The starting design is a nanobody against an acyl-CoA thioester hydrolase from Rubritalea. Nothing here is measured: every structure and every effect on binding is a model's prediction.

Target: MKEFPVYERRVQFCDTDMARIVHFSKVLCMVEEAEHALLHDIGVPAVDRDGGFPKVHVEIDYRSPLRYRDIAAIQFRLLEVGSKSLSYGFRIYVGERLAAEGRITTVLIDMEGKSRVISDEWRQTLSEYVADWEDVGQLGA

Starting nanobody: QVQLVESGGGLVQAGGSLRLSCAASGSNIGLFRTGWYRQAPGKQRELVAAIGRLSNPKYADSVKGRFTLSRDNAKNTVYLQMNSLKPEDTAVYYCNVQNLKDYWGQGTQVTVSS

Predicted structure:
């Protein structure tokens, strides 16, 4: 059985709230950590001196809680490279338990916040990593 | 581009040992799930051992106690120490690194004679 690539992140105390679980907003910070690690590894930095890829759309379903000291296994897939945008899917597991899943979209901007077209060089690099999300979606749907 | 170069396979008598190495380039294996799979003729590729960024190594039940996975992040290399080898360990062993997608080496043959 094929296992999907994951970025592992340990839940810190400062991620949690009074309910003793990870605050809903901190889950997105963990997803962003995975996004940035993967982009940096392939040579397309999420933020540099010329701008960055801020999020413009997020969909997330919270399936089960994440708790202090859990290892969050974040599956993260590049689904599409648009003219100015990148679309991703993600799922977060603790062991075999699904904690969260969703989609994010980012847009390339300059230092003044104006959107710009992804360079041909970055498009070539990113296009090598575009993956089908069907396998993860079929598990959850 | 991610490249994986396996070495250390060969022919060994039952009860013997081998150490497989997989040198990676184009991806930092310390950040991502990395490990070894194997495929015997006529069988599906199966997980042997894998290690994540934070989690301890996981092993297939058939190799627990005999095989040890380790990773040297400075050399960007993963190792599989295989002790007490059995004829059923005979297979092609593949290195795998999982960043945005799966990467596989070309494989190295391990043959354990009885």
């Amino acid at each position: 059985m094929k296992e999907f690539p994951v970025y592992e992140r340990r839940v810190q105390f400062c991620d949690t709230d009074m309910a003793r679980i990870v605050h809903f907003s901190k889950v997105l910070c963990m997803v962003e950590e995975a996004e940035h690690a993967l982009l940096h590894d392939i040579g397309v930095p999420a933020v540099d001196r010329d701008g960055g890829f801020p999020k413009v759309h997020v969909e997330i379903d919270y399936r089960s809680p994440l708790r202090y000291r859990d290892i969050a296994a974040i599956q993260f897939r590049l689904l599409e490279v648009g003219s100015k945008s990148l679309s991703y899917g993600f799922r977060i597991y603790v062991g075999e338990r699904l904690a969260a899943e969703g989609r994010i979209t980012t847009v390339l901007i300059d230092m003044e916040g104006k959107s710009r077209v992804i360079s041909d060089e970055w498009r070539q690099t990113l296009s090598e990593y575009v993956a089908d999300w069907e396998d993860v979606g079929q598990l959850g749907a | 581009q991610v490249q994986l170069v396996e070495s250390g396979g060969g022919l060994v008598q039952a009860g013997g040992s081998l150490r497989l190495s997989c040198a990676a380039s184009g991806s930092n294996i310390g950040l991502f799930r990395t490990g070894w799979y194997r495929q015997a003729p006529g069988k599906q590729r199966e997980l042997v051992a894998a290690i994540g960024r934070l989690s301890n190594p996981k092993y297939a039940d058939s190799v627990k106690g005999r095989f040890t996975l380790s990773r040297d992040n400075a050399k960007n290399t993963v190792y599989l120490q295989m002790n007490s080898l059995k004829p059923e360990d005979t297979a092609v062993y593949y290195c795998n690194v999982q960043n945005l997608k799966d990467y596989w080496g070309q494989g190295t043959q391990v043959t354990v004679s009885s």

Residues are numbered sequentially along each chain, not by an antibody scheme. The binder's CDR1 meets a target helix at Leu38 and Asp41, while CDR2 lies along the target strand from Tyr7 to Arg10. From CDR3, Leu100 nestles against the target's Leu38, Ile42 and Tyr129.

## Round 1: L54W and N99G

Binder Leu54 rests against the target's Glu8, Arg9, Arg10 and Ile71, and binder Asn99 hydrogen-bonds to target Asp41. Is this variant predicted to bind more strongly?

Result: No, it appears far weaker, with no reliable placement. Tryptophan may be too bulky, or glycine may loosen CDR3.

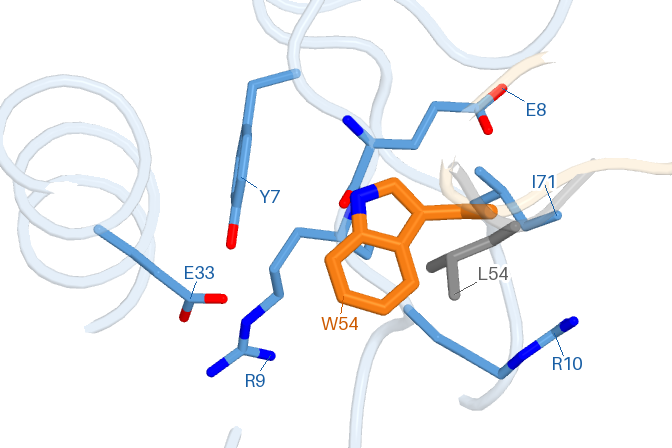
L54W overlaid on the earlier pose near target Glu8, Arg9, Arg10 and Ile71, with the old side chain gray, the new orange and the target blue. Each close-up shows one of several predicted models, with close polar atoms joined by dashes; only those that persist from model to model count as bonds in the text.

## Round 2: G26L

Binder Gly26 only grazes target Asp41. Does the variant bind more tightly than the running best?

Result: No, much less tightly in the prediction, and its position is uncertain. CDR1 may need a backbone shape that glycine allows.

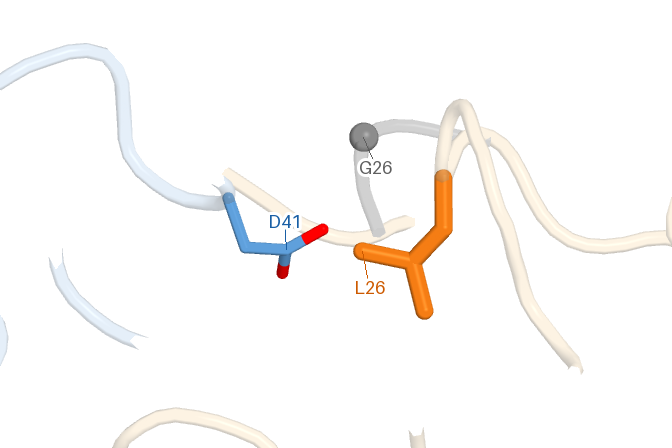
G26L overlaid on the earlier pose, beside target Asp41.

## Round 3: F32L

Binder Phe32 lies against the target's Leu38 and Asp41. Is the variant a stronger binder?

Result: No, it is predicted to be weaker, without a dependable pose. Leucine may cover the helix less well than a flat ring.

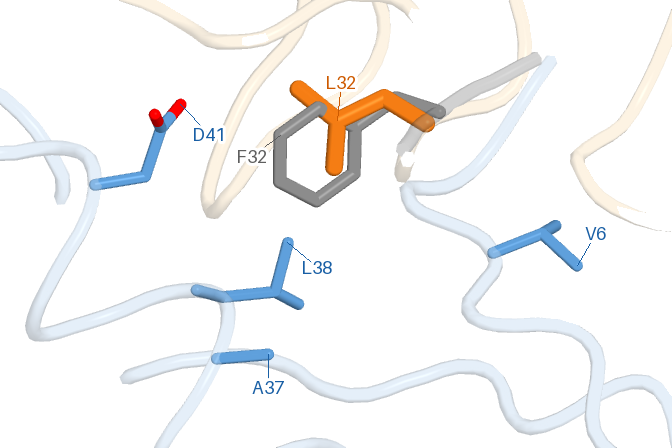
F32L with target Val6, Ala37, Leu38 and Asp41.

## Round 4: R53Y and S55H

Binder Arg53 leans on target Tyr7, and both it and binder Ser55 hydrogen-bond to target Glu8. Does this pair enhance affinity, reduce it or leave it alone?

Result: Predicted affinity falls sharply, and no clear pose emerges. Either new ring could disturb the bonds to Glu8.

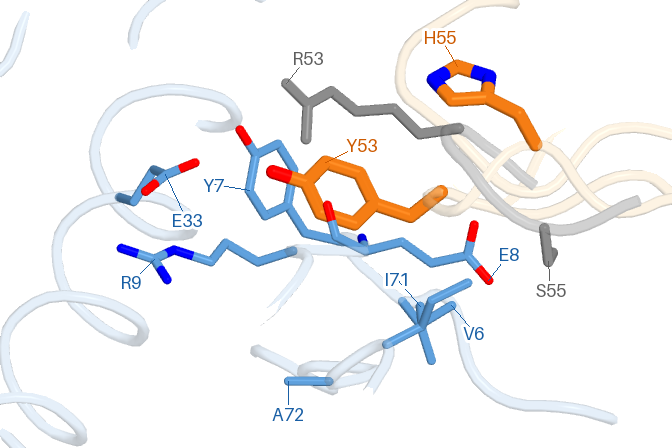
R53Y and S55H overlaid on the earlier pose, near target Tyr7, Glu8 and Glu33.

## Round 5: D102S

Binder Asp102 just brushes target Glu3. Is the variant predicted to bind more strongly?

Result: No, it appears weaker and cannot be placed with confidence. So faint a contact does not explain the loss.

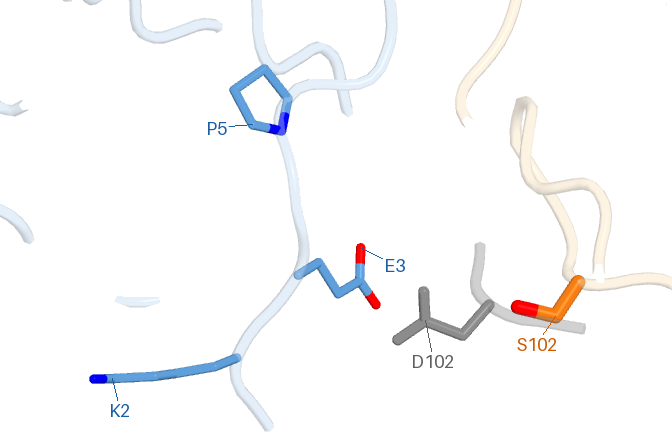
D102S with target Lys2, Glu3 and Pro5.

## Round 6: Q98A

Binder Gln98 lightly touches the target's Glu3, Phe4 and Pro5. Does the variant bind more tightly than the running best?

Result: Yes, more tightly according to the model, and Q98A is carried forward. Ala98 merely skims target Val6. Removing a long polar side chain that makes no bond to the target may let the surfaces settle together.

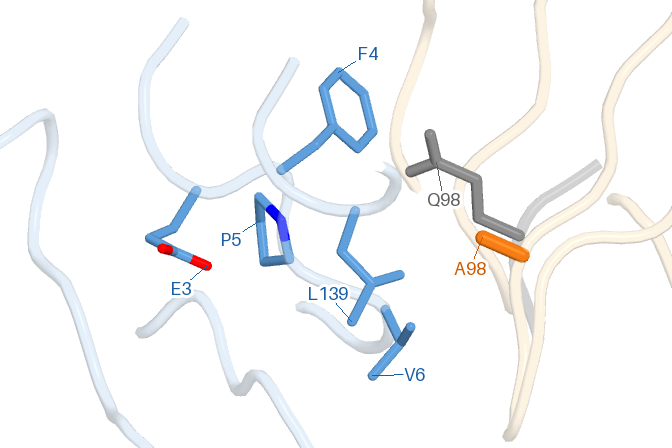
Q98A with target Glu3, Phe4, Pro5 and Val6.

## Round 7: L54I and N99T

Binder Leu54 sits on the target strand and Ile71, with a backbone bond to Glu8, while binder Asn99 bonds to target Asp41. Is the variant a stronger binder?

Result: Yes, it is predicted to be stronger, and both changes stay. Ile54 keeps leucine's contacts. Thr99 gives up the bond and only grazes the target, and binder Lys101 loses its bond to the backbone of target Glu128. The contacts do not explain the gain, though either beta-branched residue might steady its loop.

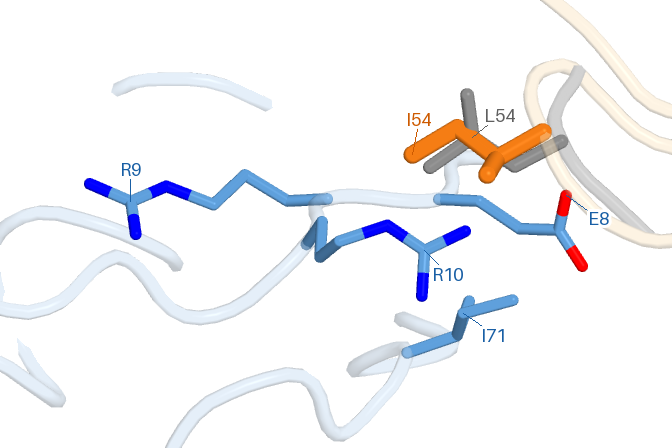
L54I with target Glu8, Arg9, Arg10 and Ile71.

## Round 8: F32M and Y103M

Binder Phe32 now contacts the target's Tyr7, Ala37, Leu38 and Asp41. Binder Tyr103 rests on target Tyr129 and hydrogen-bonds to it. How does the pair affect affinity?

Result: Computed affinity drops steeply, with no trustworthy pose. Flexible methionines probably replace the rings poorly, though the blame cannot be divided.

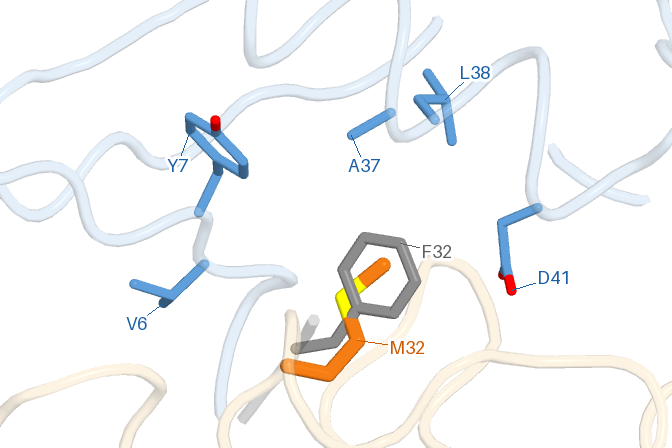
F32M with target Tyr7, Ala37, Leu38 and Asp41.

## Round 9: F32Y and S55V

Binder Phe32 bridges target Tyr7 and the helix, and binder Ser55 bonds to target Glu8. Is the variant predicted to bind more strongly?

Result: No, it appears far weaker, and its placement is unresolved. Valine lacks serine's bonding hydroxyl, while tyrosine adds one at a largely nonpolar site. Either could matter.

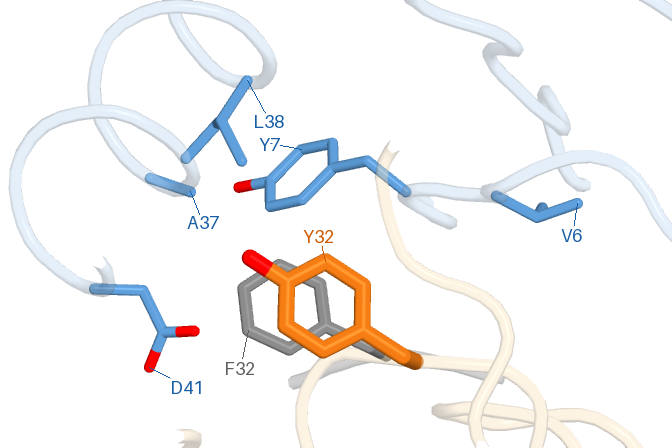
F32Y with target Tyr7, Ala37, Leu38 and Asp41.

## Round 10: N28Q and K101Y

Binder Asn28 bonds through its backbone to target Asp41, and binder Lys101 lies on target Tyr129. Does the variant bind more tightly than the running best?

Result: No, far less tightly in the model, which finds no convincing pose. Either larger side chain might unsettle its loop.

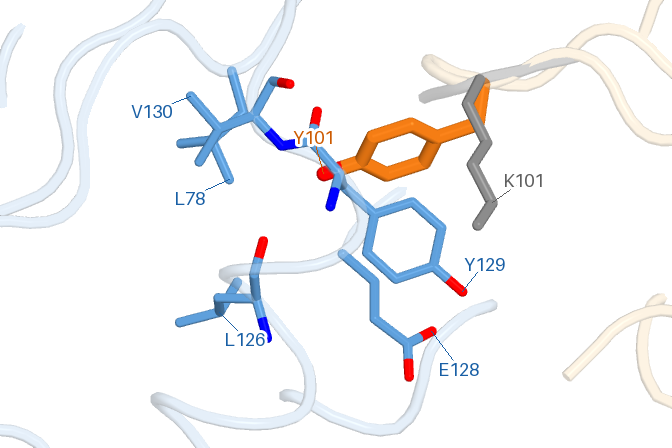
K101Y overlaid on the earlier pose, near target Glu128 and Tyr129.

## Round 11: F32Y

This time only binder Phe32 changes, where it meets the target's Tyr7, Ala37, Leu38 and Asp41. Is the variant a stronger binder?

Result: No, it is predicted to be much weaker. Tyr32 gains a hydrogen bond to Asp41, which binder Leu31 now also contacts, but loses Tyr7 and Ala37. The hydroxyl seems to displace the ring, trading good packing for a bond worth less. This change alone could account for round 9.

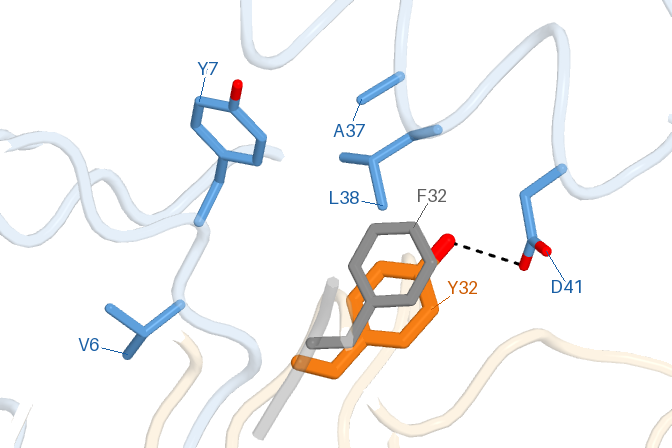
F32Y alone with target Tyr7, Ala37, Leu38 and Asp41.

## Round 12: N28T and Y103H

Binder Asn28 has a backbone bond to target Asp41, and binder Tyr103 both touches and bonds to target Tyr129. Is the pair affinity-enhancing, affinity-reducing or neutral?

Result: Affinity-enhancing, as predicted, and both changes join the running best. Thr28 keeps the backbone bond. His103 stays against Tyr129 without bonding to it, and binder Lys101 regains its bond to target Glu128. The smaller ring may let CDR3 sit better, but neither change is tested alone.

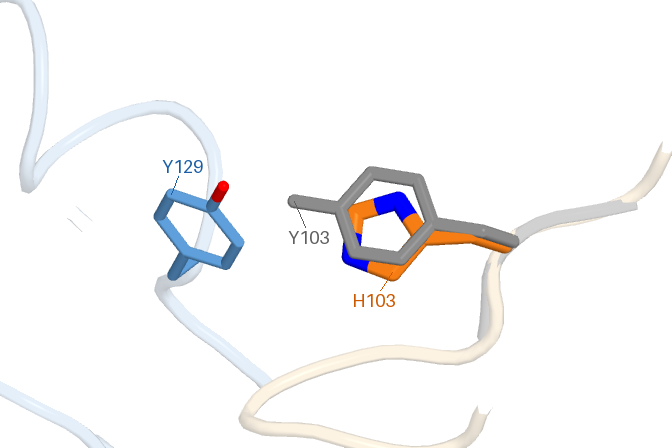
Y103H with target Tyr129.

## Round 13: I54F and K101R

Binder Ile54 covers the target's Glu8, Arg9, Arg10 and Ile71. Binder Lys101 contacts target Tyr129 and bonds to the Glu128 backbone. Is the variant predicted to bind more strongly?

Result: No, it appears far weaker. Arg101 preserves lysine's contacts, but Phe54 loses Arg10, and binder Arg53 comes off target Tyr7. This suggests that the ring shifts CDR2, although arginine may contribute.

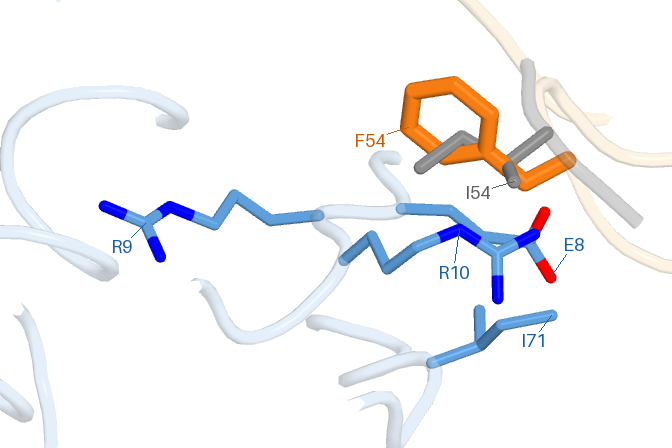
I54F with target Glu8, Arg9, Arg10 and Ile71.

## Round 14: R33P and K101Q

Binder Arg33 now rests on target Phe4 and makes a backbone-to-backbone bond with target Val6. Binder Lys101 holds the target's Glu128 and Tyr129. Does the variant bind more tightly than the running best?

Result: No, modelled binding is much looser, with no settled pose. Proline has no backbone NH and may disrupt the pairing with Val6, while glutamine removes a positive charge near Glu128.

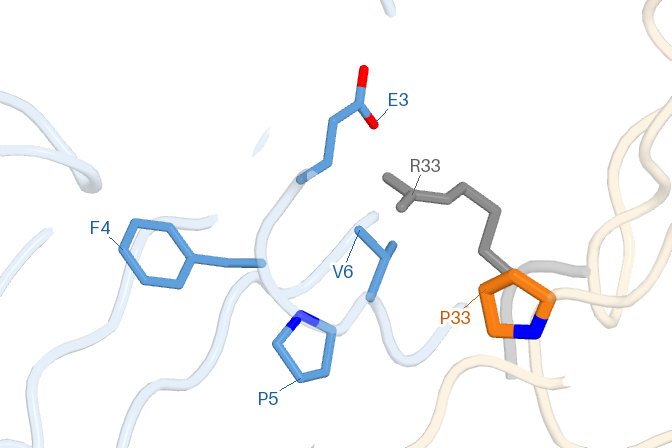
R33P with target Glu3, Phe4, Pro5 and Val6.

## Round 15: S55R and K101G

Binder Ser55 bonds to target Glu8, and binder Lys101 to the backbone of target Glu128. Is the variant a stronger binder?

Result: No, it is predicted to be far weaker, and its position is unclear. Arginine may be too long here despite its complementary charge, and glycine leaves no side chain to meet target Tyr129.

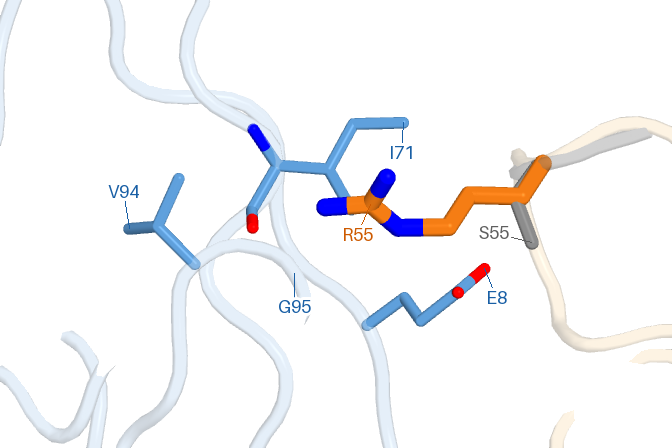
S55R overlaid on the earlier pose, near target Glu8 and Ile71.

## Round 16: S55D

Binder Ser55 bonds to target Glu8 through both backbone and side chain. Which way does the change move affinity, if at all?

Result: It reduces predicted affinity. Asp55 keeps the backbone bond and touches target Ile71, but loses the side-chain bond and puts a negative charge beside Glu8, which probably repels it. Binder Leu47 also loses contact with target Phe4.

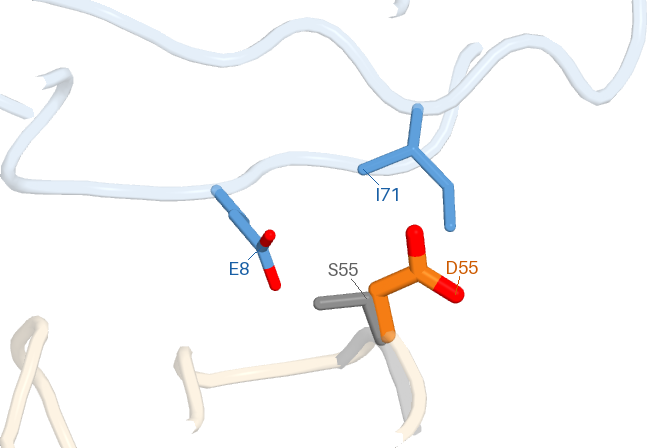
S55D with target Glu8 and Ile71.

## Round 17: R33Y and I54L

Binder Arg33 meets the target's Phe4 and Val6, and binder Ile54 spans the target's Glu8 to Arg10 and Ile71. Is the variant predicted to bind more strongly?

Result: No, it appears weaker. Tyr33 contacts target Pro5, Val6 and Glu8 and bonds to Glu8, but gives up Phe4 and the backbone pairing. Leu54 misses Ile71, and binder Phe32 loses target Tyr7. Since leucine served at 54 in earlier designs, tyrosine is the likelier cause, though it is not isolated.

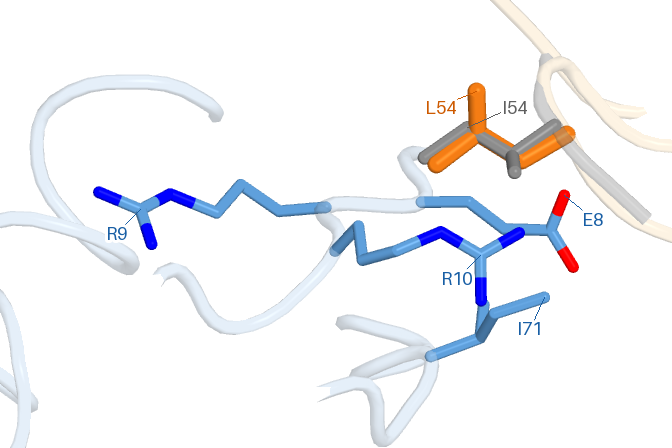
I54L with target Glu8, Arg9, Arg10 and Ile71.

## The design and its target

The best design overall comes from round 12 and carries N28T, L54I, Q98A, N99T and Y103H. It is predicted to bind far better than the start, with a confidently modelled interface.

Final nanobody: QVQLVESGGGLVQAGGSLRLSCAASGSTIGLFRTGWYRQAPGKQRELVAAIGRISNPKYADSVKGRFTLSRDNAKNTVYLQMNSLKPEDTAVYYCNVATLKDHWGQGTQVTVSS

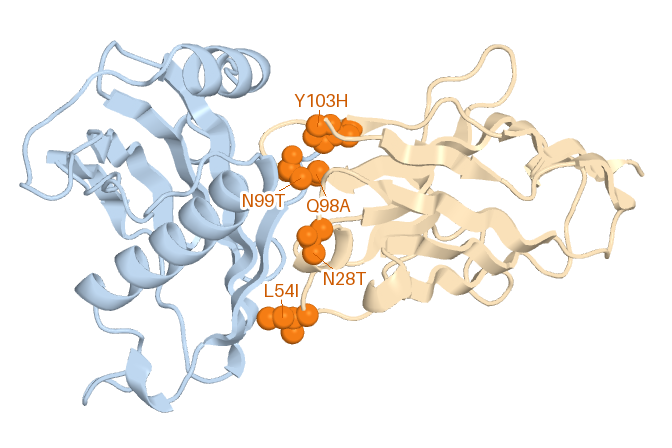
The final complex, with the target pale blue, the binder pale orange and the changed side chains as orange spheres.

At the target's Asp41 helix, the predictions favor phenylalanine at binder position 32, reaching across to target Tyr7, with hydrogen bonds to Asp41 from binder Ser27 and Thr28. Along the target strand, they favor binder Arg33 pairing with Val6, a branched aliphatic residue at 54, and a small hydroxyl at 55 for Glu8. Binder Arg53 adds a backbone bond to Glu8 and a salt bridge to target Glu33.

In CDR3, the favored design has a small residue at 98, threonine at 99, and Lys101 and His103 against target Tyr129. Binder Leu100, never varied, fills the patch formed by the target's Leu38, Phe76, Arg77 and Tyr129.

The predictions argue against leucine at binder position 26, leucine or tyrosine at 32, a negative charge at 55 and serine at 102. Aromatic rings at 54 and replacements for Lys101 also look unfavorable, though these appear only in paired changes.